# Fitting a helical minibinder to a Sphingomonas DUF2059 protein

A surface that mixes hydrocarbon with charge poses a chemical problem: a binder must shield the greasy patches from water without burying charged groups that have no partner. The site on this DUF2059 domain-containing protein from Sphingomonas was of that kind, with methionine, valine and alanine lying among arginines and glutamates on its helices.

The target sequence, possibly one domain of the protein: MKFLCEALALLALAPGPVIETAPGIEASGTNQAAFNEALKMLDADDFDTQLIEQTDVIVEGMLALEIEQLRKQSDQPIPQKLVAVLSQALRDHARDTYKANLPTIRRQAAEIYAREFTVEELQRLREIAGDPAIAKQRAKGQKLNAQLMMLGVNVMRESEGELERKIEQVVVDYLKEEGLKANDKS

The starting binder, 64 residues in three helices: MSRETRRTVLSIIDRGLEEEDTLPEALERAERDVYDYARDNGLSFSETFAEFDEVVNYLYENLN

Predicted complex (target, then binder):
Amino acid sequence: MKFLCEALALLALAPGPVIETAPGIEASGTNQAAFNEALKMLDADDFDTQLIEQTDVIVEGMLALEIEQLRKQSDQPIPQKLVAVLSQALRDHARDTYKANLPTIRRQAAEIYAREFTVEELQRLREIAGDPAIAKQRAKGQKLNAQLMMLGVNVMRESEGELERKIEQVVVDYLKEEGLKANDKS
Amino acid sequence: MSRETRRTVLSIIDRGLEEEDTLPEALERAERDVYDYARDNGLSFSETFAEFDEVVNYLYENLN
Repeated sequence: MKFLCEALALLALAPGPVIETAPGIEASGTNQAAFNEALKMLDADDFDTQLIEQTDVIVEGMLALEIEQLRKQSDQPIPQKLVAVLSQALRDHARDTYKANLPTIRRQAAEIYAREFTVEELQRLREIAGDPAIAKQRAKGQKLNAQLMMLGVNVMRESEGELERKIEQVVVDYLKEEGLKANDKS
Repeated sequence: MSRETRRTVLSIIDRGLEEEDTLPEALERAERDVYDYARDNGLSFSETFAEFDEVVNYLYENLN
């Protein structure tokens, strides 16, 4: 579910090709039970809310990349008020675009799930999505994931000095060993 | 950039994530605090923010 929401949120930021007829829709007509079950599963997983919340992450990631480029080209800090105004404008546009297209996106998401999963699997996914622990994990959202990622970042950054020292010692030992071999042969 | 500066930037990010309710709010606050840190210590903004931007972009790139 999370990967699909993230992929669909990216579509809000690209020029959208109009796909008037998806070839799989006619093929999926024989899978009406799976399609109906996929719709129920998406409801249980709070798909609409998750999709909208994911657009914030994607918009902020795109904005962060642009700000990094500007900082590389300037000695001056970028005004924080400008960043906040841009962030809000981009999030509002992305949210409005997704809200306007939710019925279509939801139907297409259900078609994707109906092609990839059986009715029984979709029923189990719906039950899992309804689990209170899973709902709590969804509500913690990307902040929890970022905190977990920072554990790794902090460990690796702390170890870089030791890594640099180890690399230097390996190079020194290699050069010393090659020097001893050269002296033996000469 | 010194190890102390890099460690401080990471600590600022950790504090923002700990104390703010959402990821965007946490990183927006962290950005303000990195700016204040660089200003108050006479550090290069571009050099200090290089670590901040690297970590933030890593987080967003991997929070799919």

All structures and binding effects here were predicted by a model, and experiments might show otherwise. Each trial made substitutions in the best binder so far, called the current lead.

## Trial 1: F45E/Y58F

On the binder's third helix, F45 rested against target P77, and Y58 against target M149 and V153. When F45E/Y58F was applied, binding was predicted to weaken. The variant could not be placed reliably on the target. Putting a charge beside proline or removing the tyrosine hydroxyl could have been responsible.

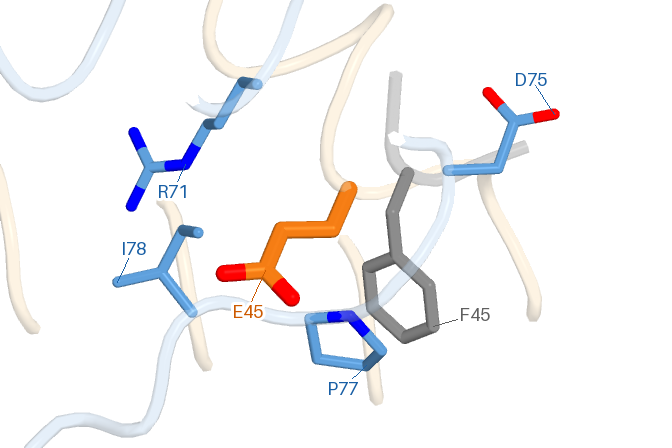
F45E near target R71, D75, P77 and I78, with the old side chain gray, the new one orange and target residues blue. Here and below, any dashes link polar atoms that lie close in one sampled model; the text goes by what most predictions agree on, which may be fewer bonds.

## Trial 2: L17A

L17, on the first helix, touched target A146 and Q147 and made a backbone hydrogen bond to K143. With L17A, the binder was expected to grip less well. Its placement became uncertain. Alanine retains the backbone groups, so the loss probably came from removing leucine's nonpolar bulk.

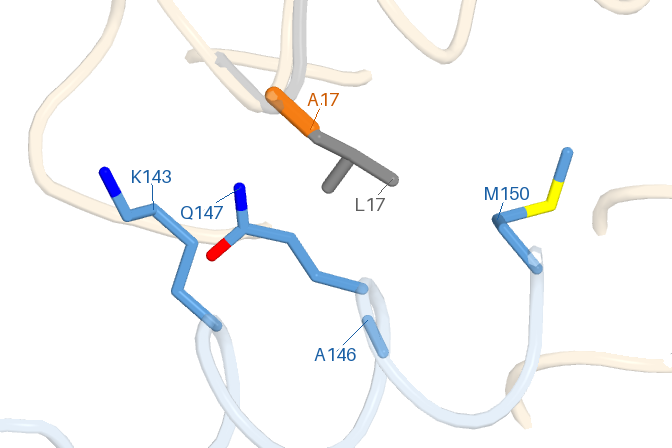
L17A, overlaid on the earlier design's pose, near target K143, A146, Q147 and M150.

## Trial 3: R6W/E28R

Binder R6 formed a salt bridge with target E160 but lay against the like charge of R157. E28, on the second helix, had no steady target contact. Against the current lead, R6W/E28R was predicted to bind far more strongly, and it became the new lead.

W6 lay against target R157 and E158, while R28 formed a salt bridge with E60 and touched V83. Binder R3 gained a salt bridge to target E158, though binder E54 lost its own to R157. Relieving repulsion and adding an ion pair both plausibly helped, but their contributions could not be separated.

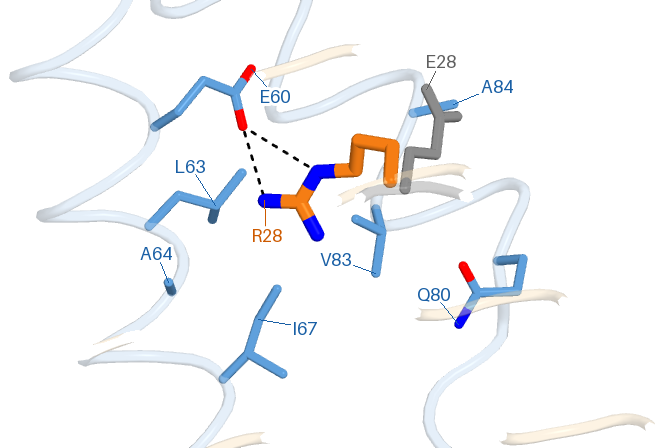
E28R near target E60, Q80 and V83.

## Trial 4: R28Y/D53Y

Binder R28 paired with target E60, while D53, on the third helix, touched E68 and paired with R71. R28Y/D53Y made predicted binding far weaker. No dependable arrangement emerged, perhaps because neither tyrosine could preserve a salt bridge.

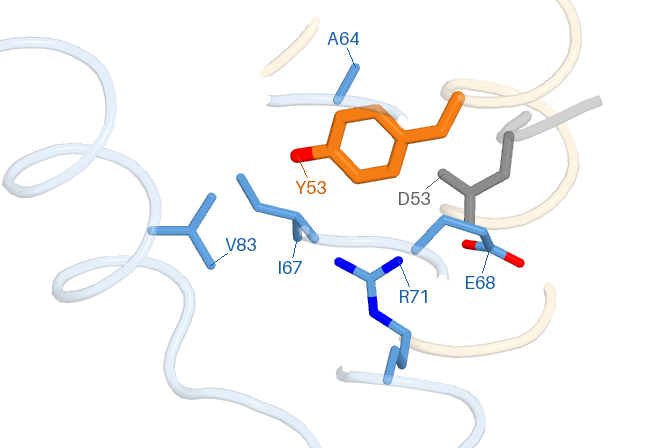
D53Y near target A64, E68 and R71.

## Trial 5: Y60N

Binder Y60, on the third helix, covered target V57, E60, G61 and A64. According to the model, Y60N likely diminished binding greatly. The complex was left poorly defined. Glycine and alanine offer a shallow surface suited to a broad ring, and a small polar amide probably could not cover it.

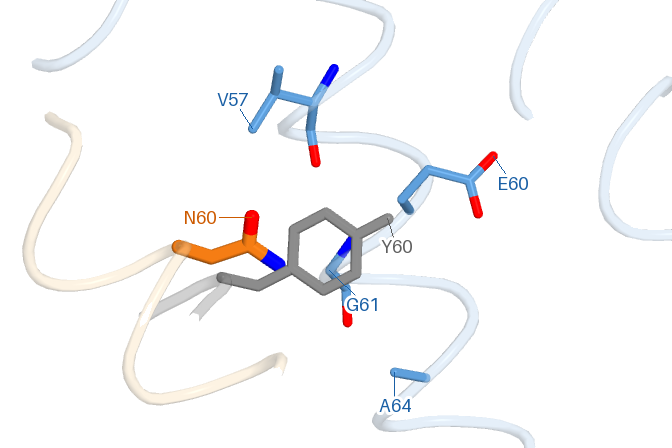
Y60N near target V57, E60, G61 and A64.

## Trial 6: R32Q/V55L

Binder R32 touched target Q80, and V55 sat against M150 and V153. When R32Q/V55L was applied, the modelled interaction weakened greatly. Q32 still reached Q80, but L55 lost M150, and binder L10 lost target M150, V153 and N154. The larger leucine may have disturbed this nonpolar cluster, although it was not tested alone.

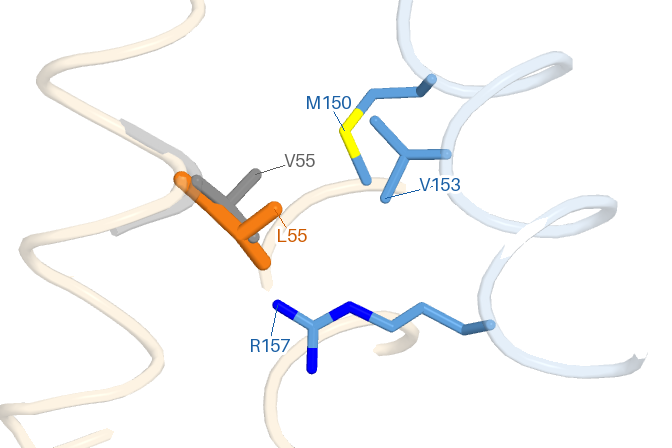
V55L near target M150, V153 and R157.

## Trial 7: W6T/F49W

Binder W6 lay against target R157 and E158, and F49 against R71. With W6T/F49W, the predicted grip was far worse. The model found no convincing placement. Aromatic rings can lie favorably along arginine, so removing one or enlarging the other might have spoiled the fit.

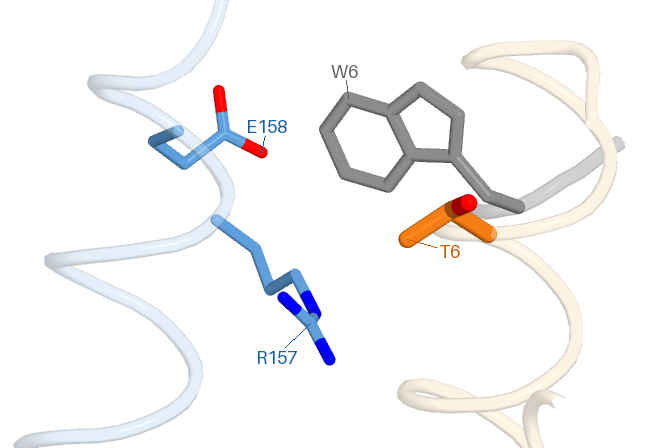
W6T near target R157 and E158.

## Trial 8: L10K/E31Q

Binder L10 nestled among target M150, V153, N154 and R157, while E31 formed a salt bridge with R71. Relative to the current lead, L10K/E31Q was computed to bind far more weakly. Its position was unresolved. Lysine brought positive charge to a largely nonpolar patch beside R157, and glutamine removed an ion pair; either could have been costly.

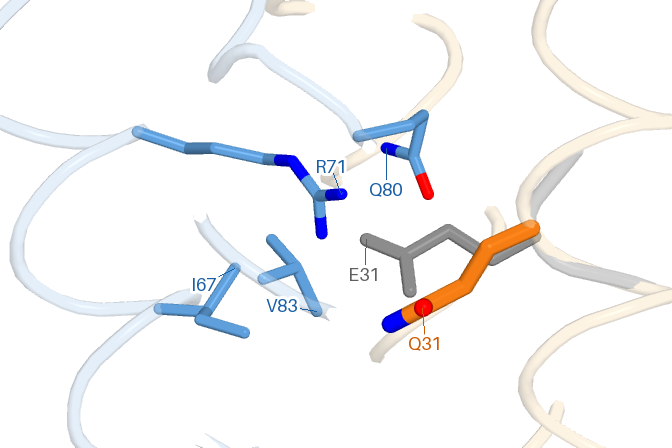
E31Q, overlaid on the earlier design's pose, near target I67, R71, Q80 and V83.

## Trial 9: E51D/D53E

Binder E51 and D53 formed salt bridges with target R157 and R71, respectively. E51D/D53E made the expected binding much weaker. No trustworthy complex resulted, although both charges were conserved. Shortening one acid and lengthening the other, each by a methylene, may have put a carboxylate out of position.

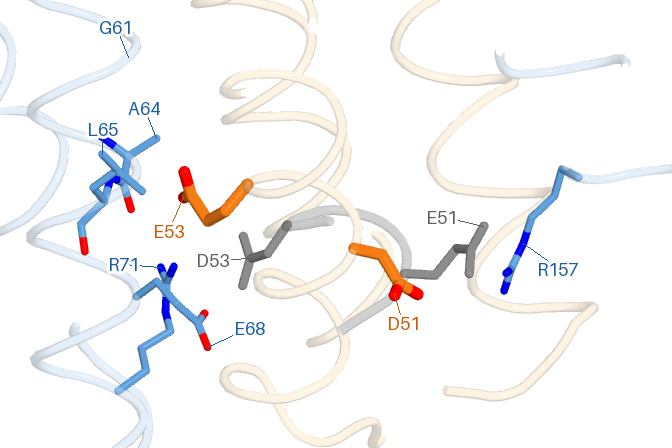
D53E and E51D near target E68, R71 and R157.

## Trial 10: R32N/L63V

Binder R32 touched target Q80. L63, in the terminal loop, touched N145, A146 and M149 and made a backbone hydrogen bond to Q142. In the model, R32N/L63V likely enhanced binding, and both substitutions were carried forward.

N32 only grazed Q80. V63 lay against target Q142, N145 and A146, with the backbone hydrogen bond now going to N145, and binder S44 gained a hydrogen bond to target D75. The shorter valine may have let the tail settle differently, but neither substitution was isolated.

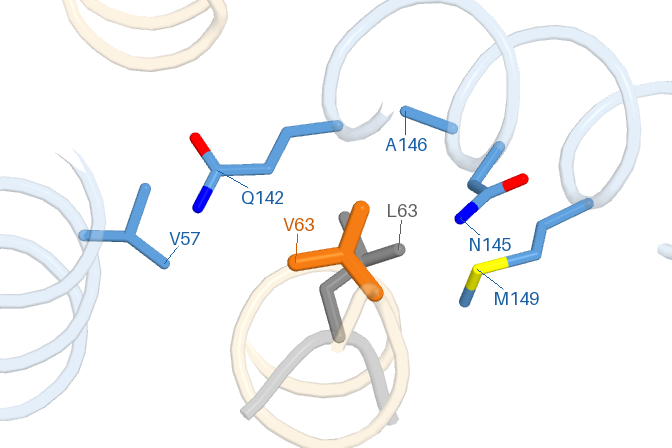
L63V near target Q142, N145, A146 and M149.

## Trial 11: V56L

Binder V56, on the third helix, made only glancing contact with target A64. When V56L was applied, predicted binding fell sharply. The variant had no well-defined placement. So marginal a contact did not explain the loss, though leucine may have crowded the binder's own helices.

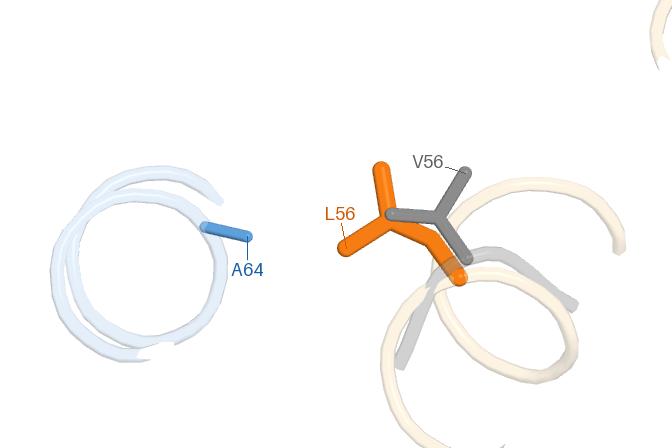
V56L near target A64.

## Trial 12: L10M

Binder L10 still touched target M150, V153, N154 and R157. With L10M, the binder was predicted to hold the target less well. M10 kept only M150, and binder E51 lost its close packing against target R157. Like the lysine tried earlier, methionine is unbranched, suggesting that leucine's shape mattered as well as its hydrophobicity.

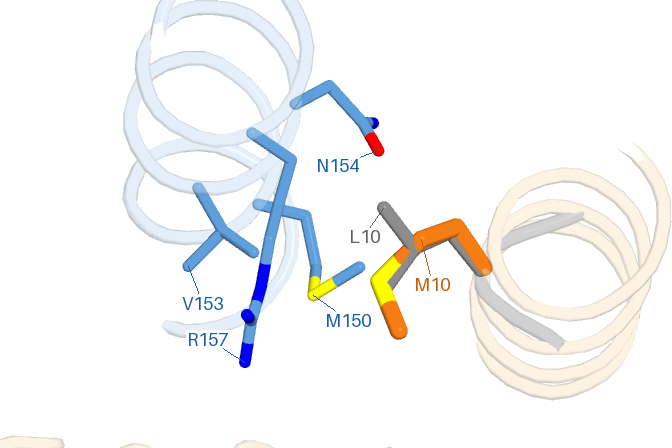
L10M near target M150, V153, N154 and R157.

## Trial 13: N57I

Binder N57, on the third helix, touched target L65 and hydrogen-bonded to E68. Compared with the current lead, N57I was predicted to bind more strongly, and it became the lead.

I57 lay against target A64, L65 and E68. Binder L23 gained contact with target Q142 and binder V63 with target V57, while binder Y60 lost A64. Covering alanine and leucine with hydrocarbon apparently outweighed the hydrogen bond, for which water could compete.

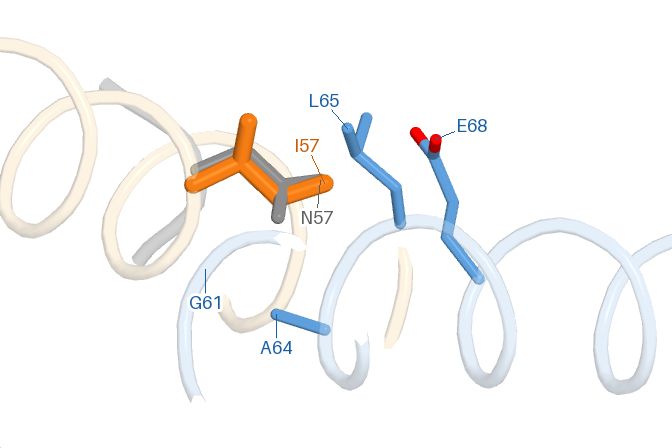
N57I near target G61, A64, L65 and E68.

## Trial 14: D53Q/Y60N

Binder D53 paired with target R71, and Y60 covered target V57, E60 and G61. D53Q/Y60N made modelled binding far weaker. The binder's position was again uncertain. Y60N alone had been very damaging in an earlier lead, so this trial said little about the charge at position 53.

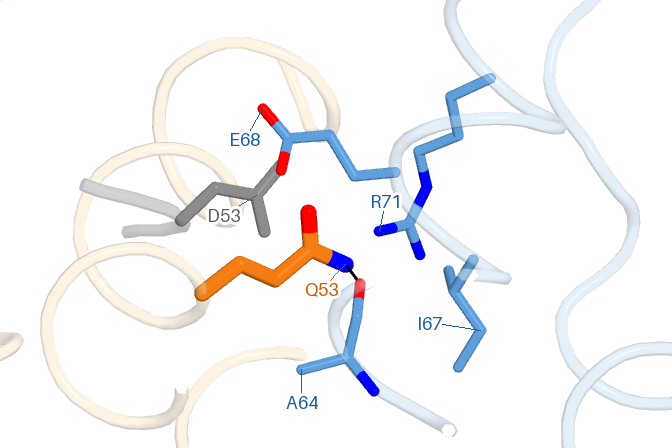
D53Q near target A64, E68 and R71.

## Trial 15: I13L/F52A

Binder I13 touched target M150, while F52 just brushed R71. The model indicated that I13L/F52A likely reduced binding substantially. It gave no reliable arrangement. Altered branching beside M150 might have mattered, or losing the phenyl ring might have hollowed the binder's core.

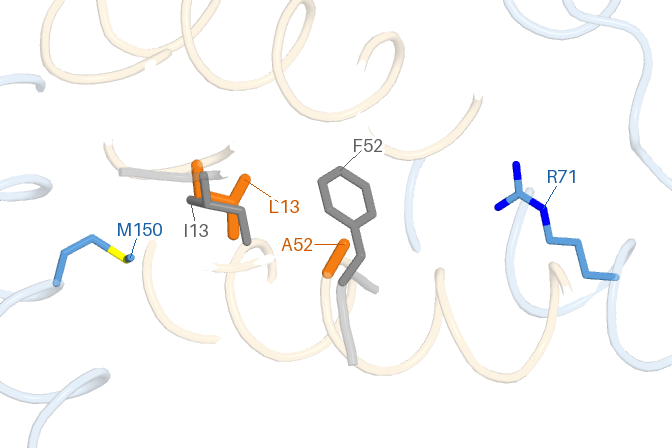
I13L and F52A near target M150 and R71.

## Trial 16: D14F

Binder D14, on the first helix, touched target M150 and hydrogen-bonded to N154. When D14F was applied, binding was expected to weaken. F14 reached M150, L151 and N154 but could not make the hydrogen bond. Binder L10 also lost target N154, and V55 lost V153, so the ring may have gained surface at its neighbors' expense.

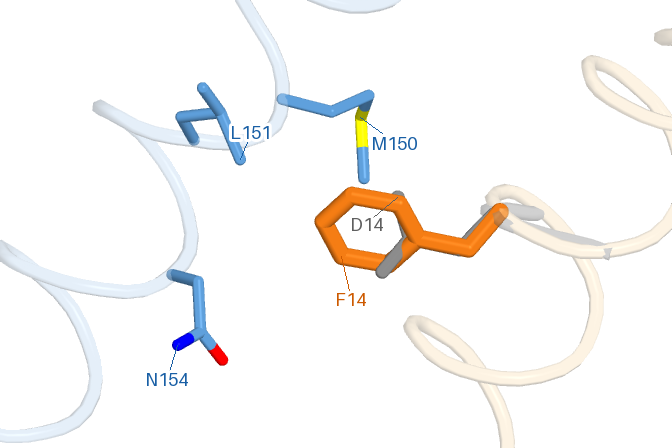
D14F near target M150, L151 and N154.

## Trial 17: D14I/L17E

Binder D14 hydrogen-bonded to target N154, and L17 lay against A146 and Q147. With D14I/L17E, the computed grip was far poorer. No credible placement was found. Losing the hydrogen bond and replacing leucine with a charge were both plausible causes, consistent with D14F and L17A.

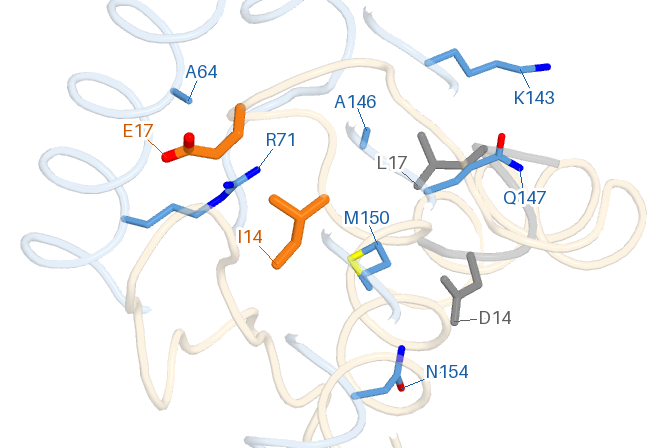
L17E and D14I, overlaid on the earlier design's pose, near target K143, A146, Q147, M150 and N154.

## The resulting design

The best design came from trial 13 and carried R6W/E28R/R32N/N57I/L63V. It was predicted to bind far better than the starting design, with a confidently modelled interface.

Its sequence: MSRETWRTVLSIIDRGLEEEDTLPEALRRAENDVYDYARDNGLSFSETFAEFDEVVIYLYENVN

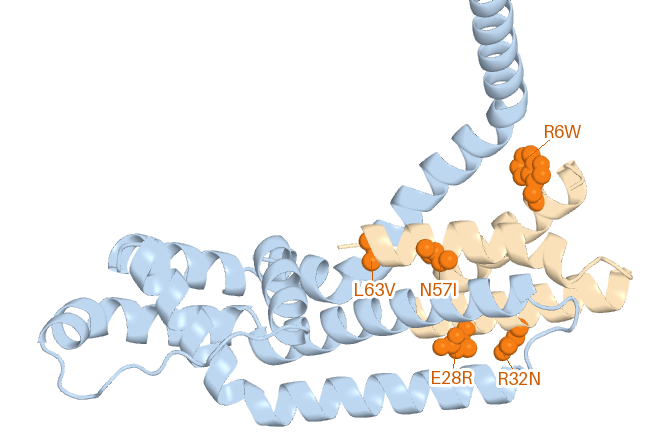
The whole final complex, with the target pale blue, the binder pale orange and side chains that differ from the start as orange spheres.

## What the target wants from a binder

The predictions favored closely fitted nonpolar side chains along the target helix bearing A146, M149, M150 and V153. Binder L10 and L17 had direct support from single substitutions, with I13, V55, Y58 and L59 completing the patch and D14 hydrogen-bonding to target N154. Across the site, they favored a broad ring at binder position 60, over target V57 and G61, and isoleucine at position 57, against target A64 and L65.

Around these patches, the favored design matched charges: binder R28 with target E60, E31 and D53 with R71, E51 with R157, and R3 and R7 with E158. It also placed tryptophan at position 6 beside target R157, with asparagine at 32 and valine at 63. Wherever these residues were tested, it was in pairs, so their individual worth remained uncertain.

The predictions argued against shrinking L17 or Y60, straightening L10, enlarging V56, or trading D14 for a hydrophobe. Even chemically conservative substitutions could be costly, and added hydrocarbon appeared useful only where it fitted the surface already there.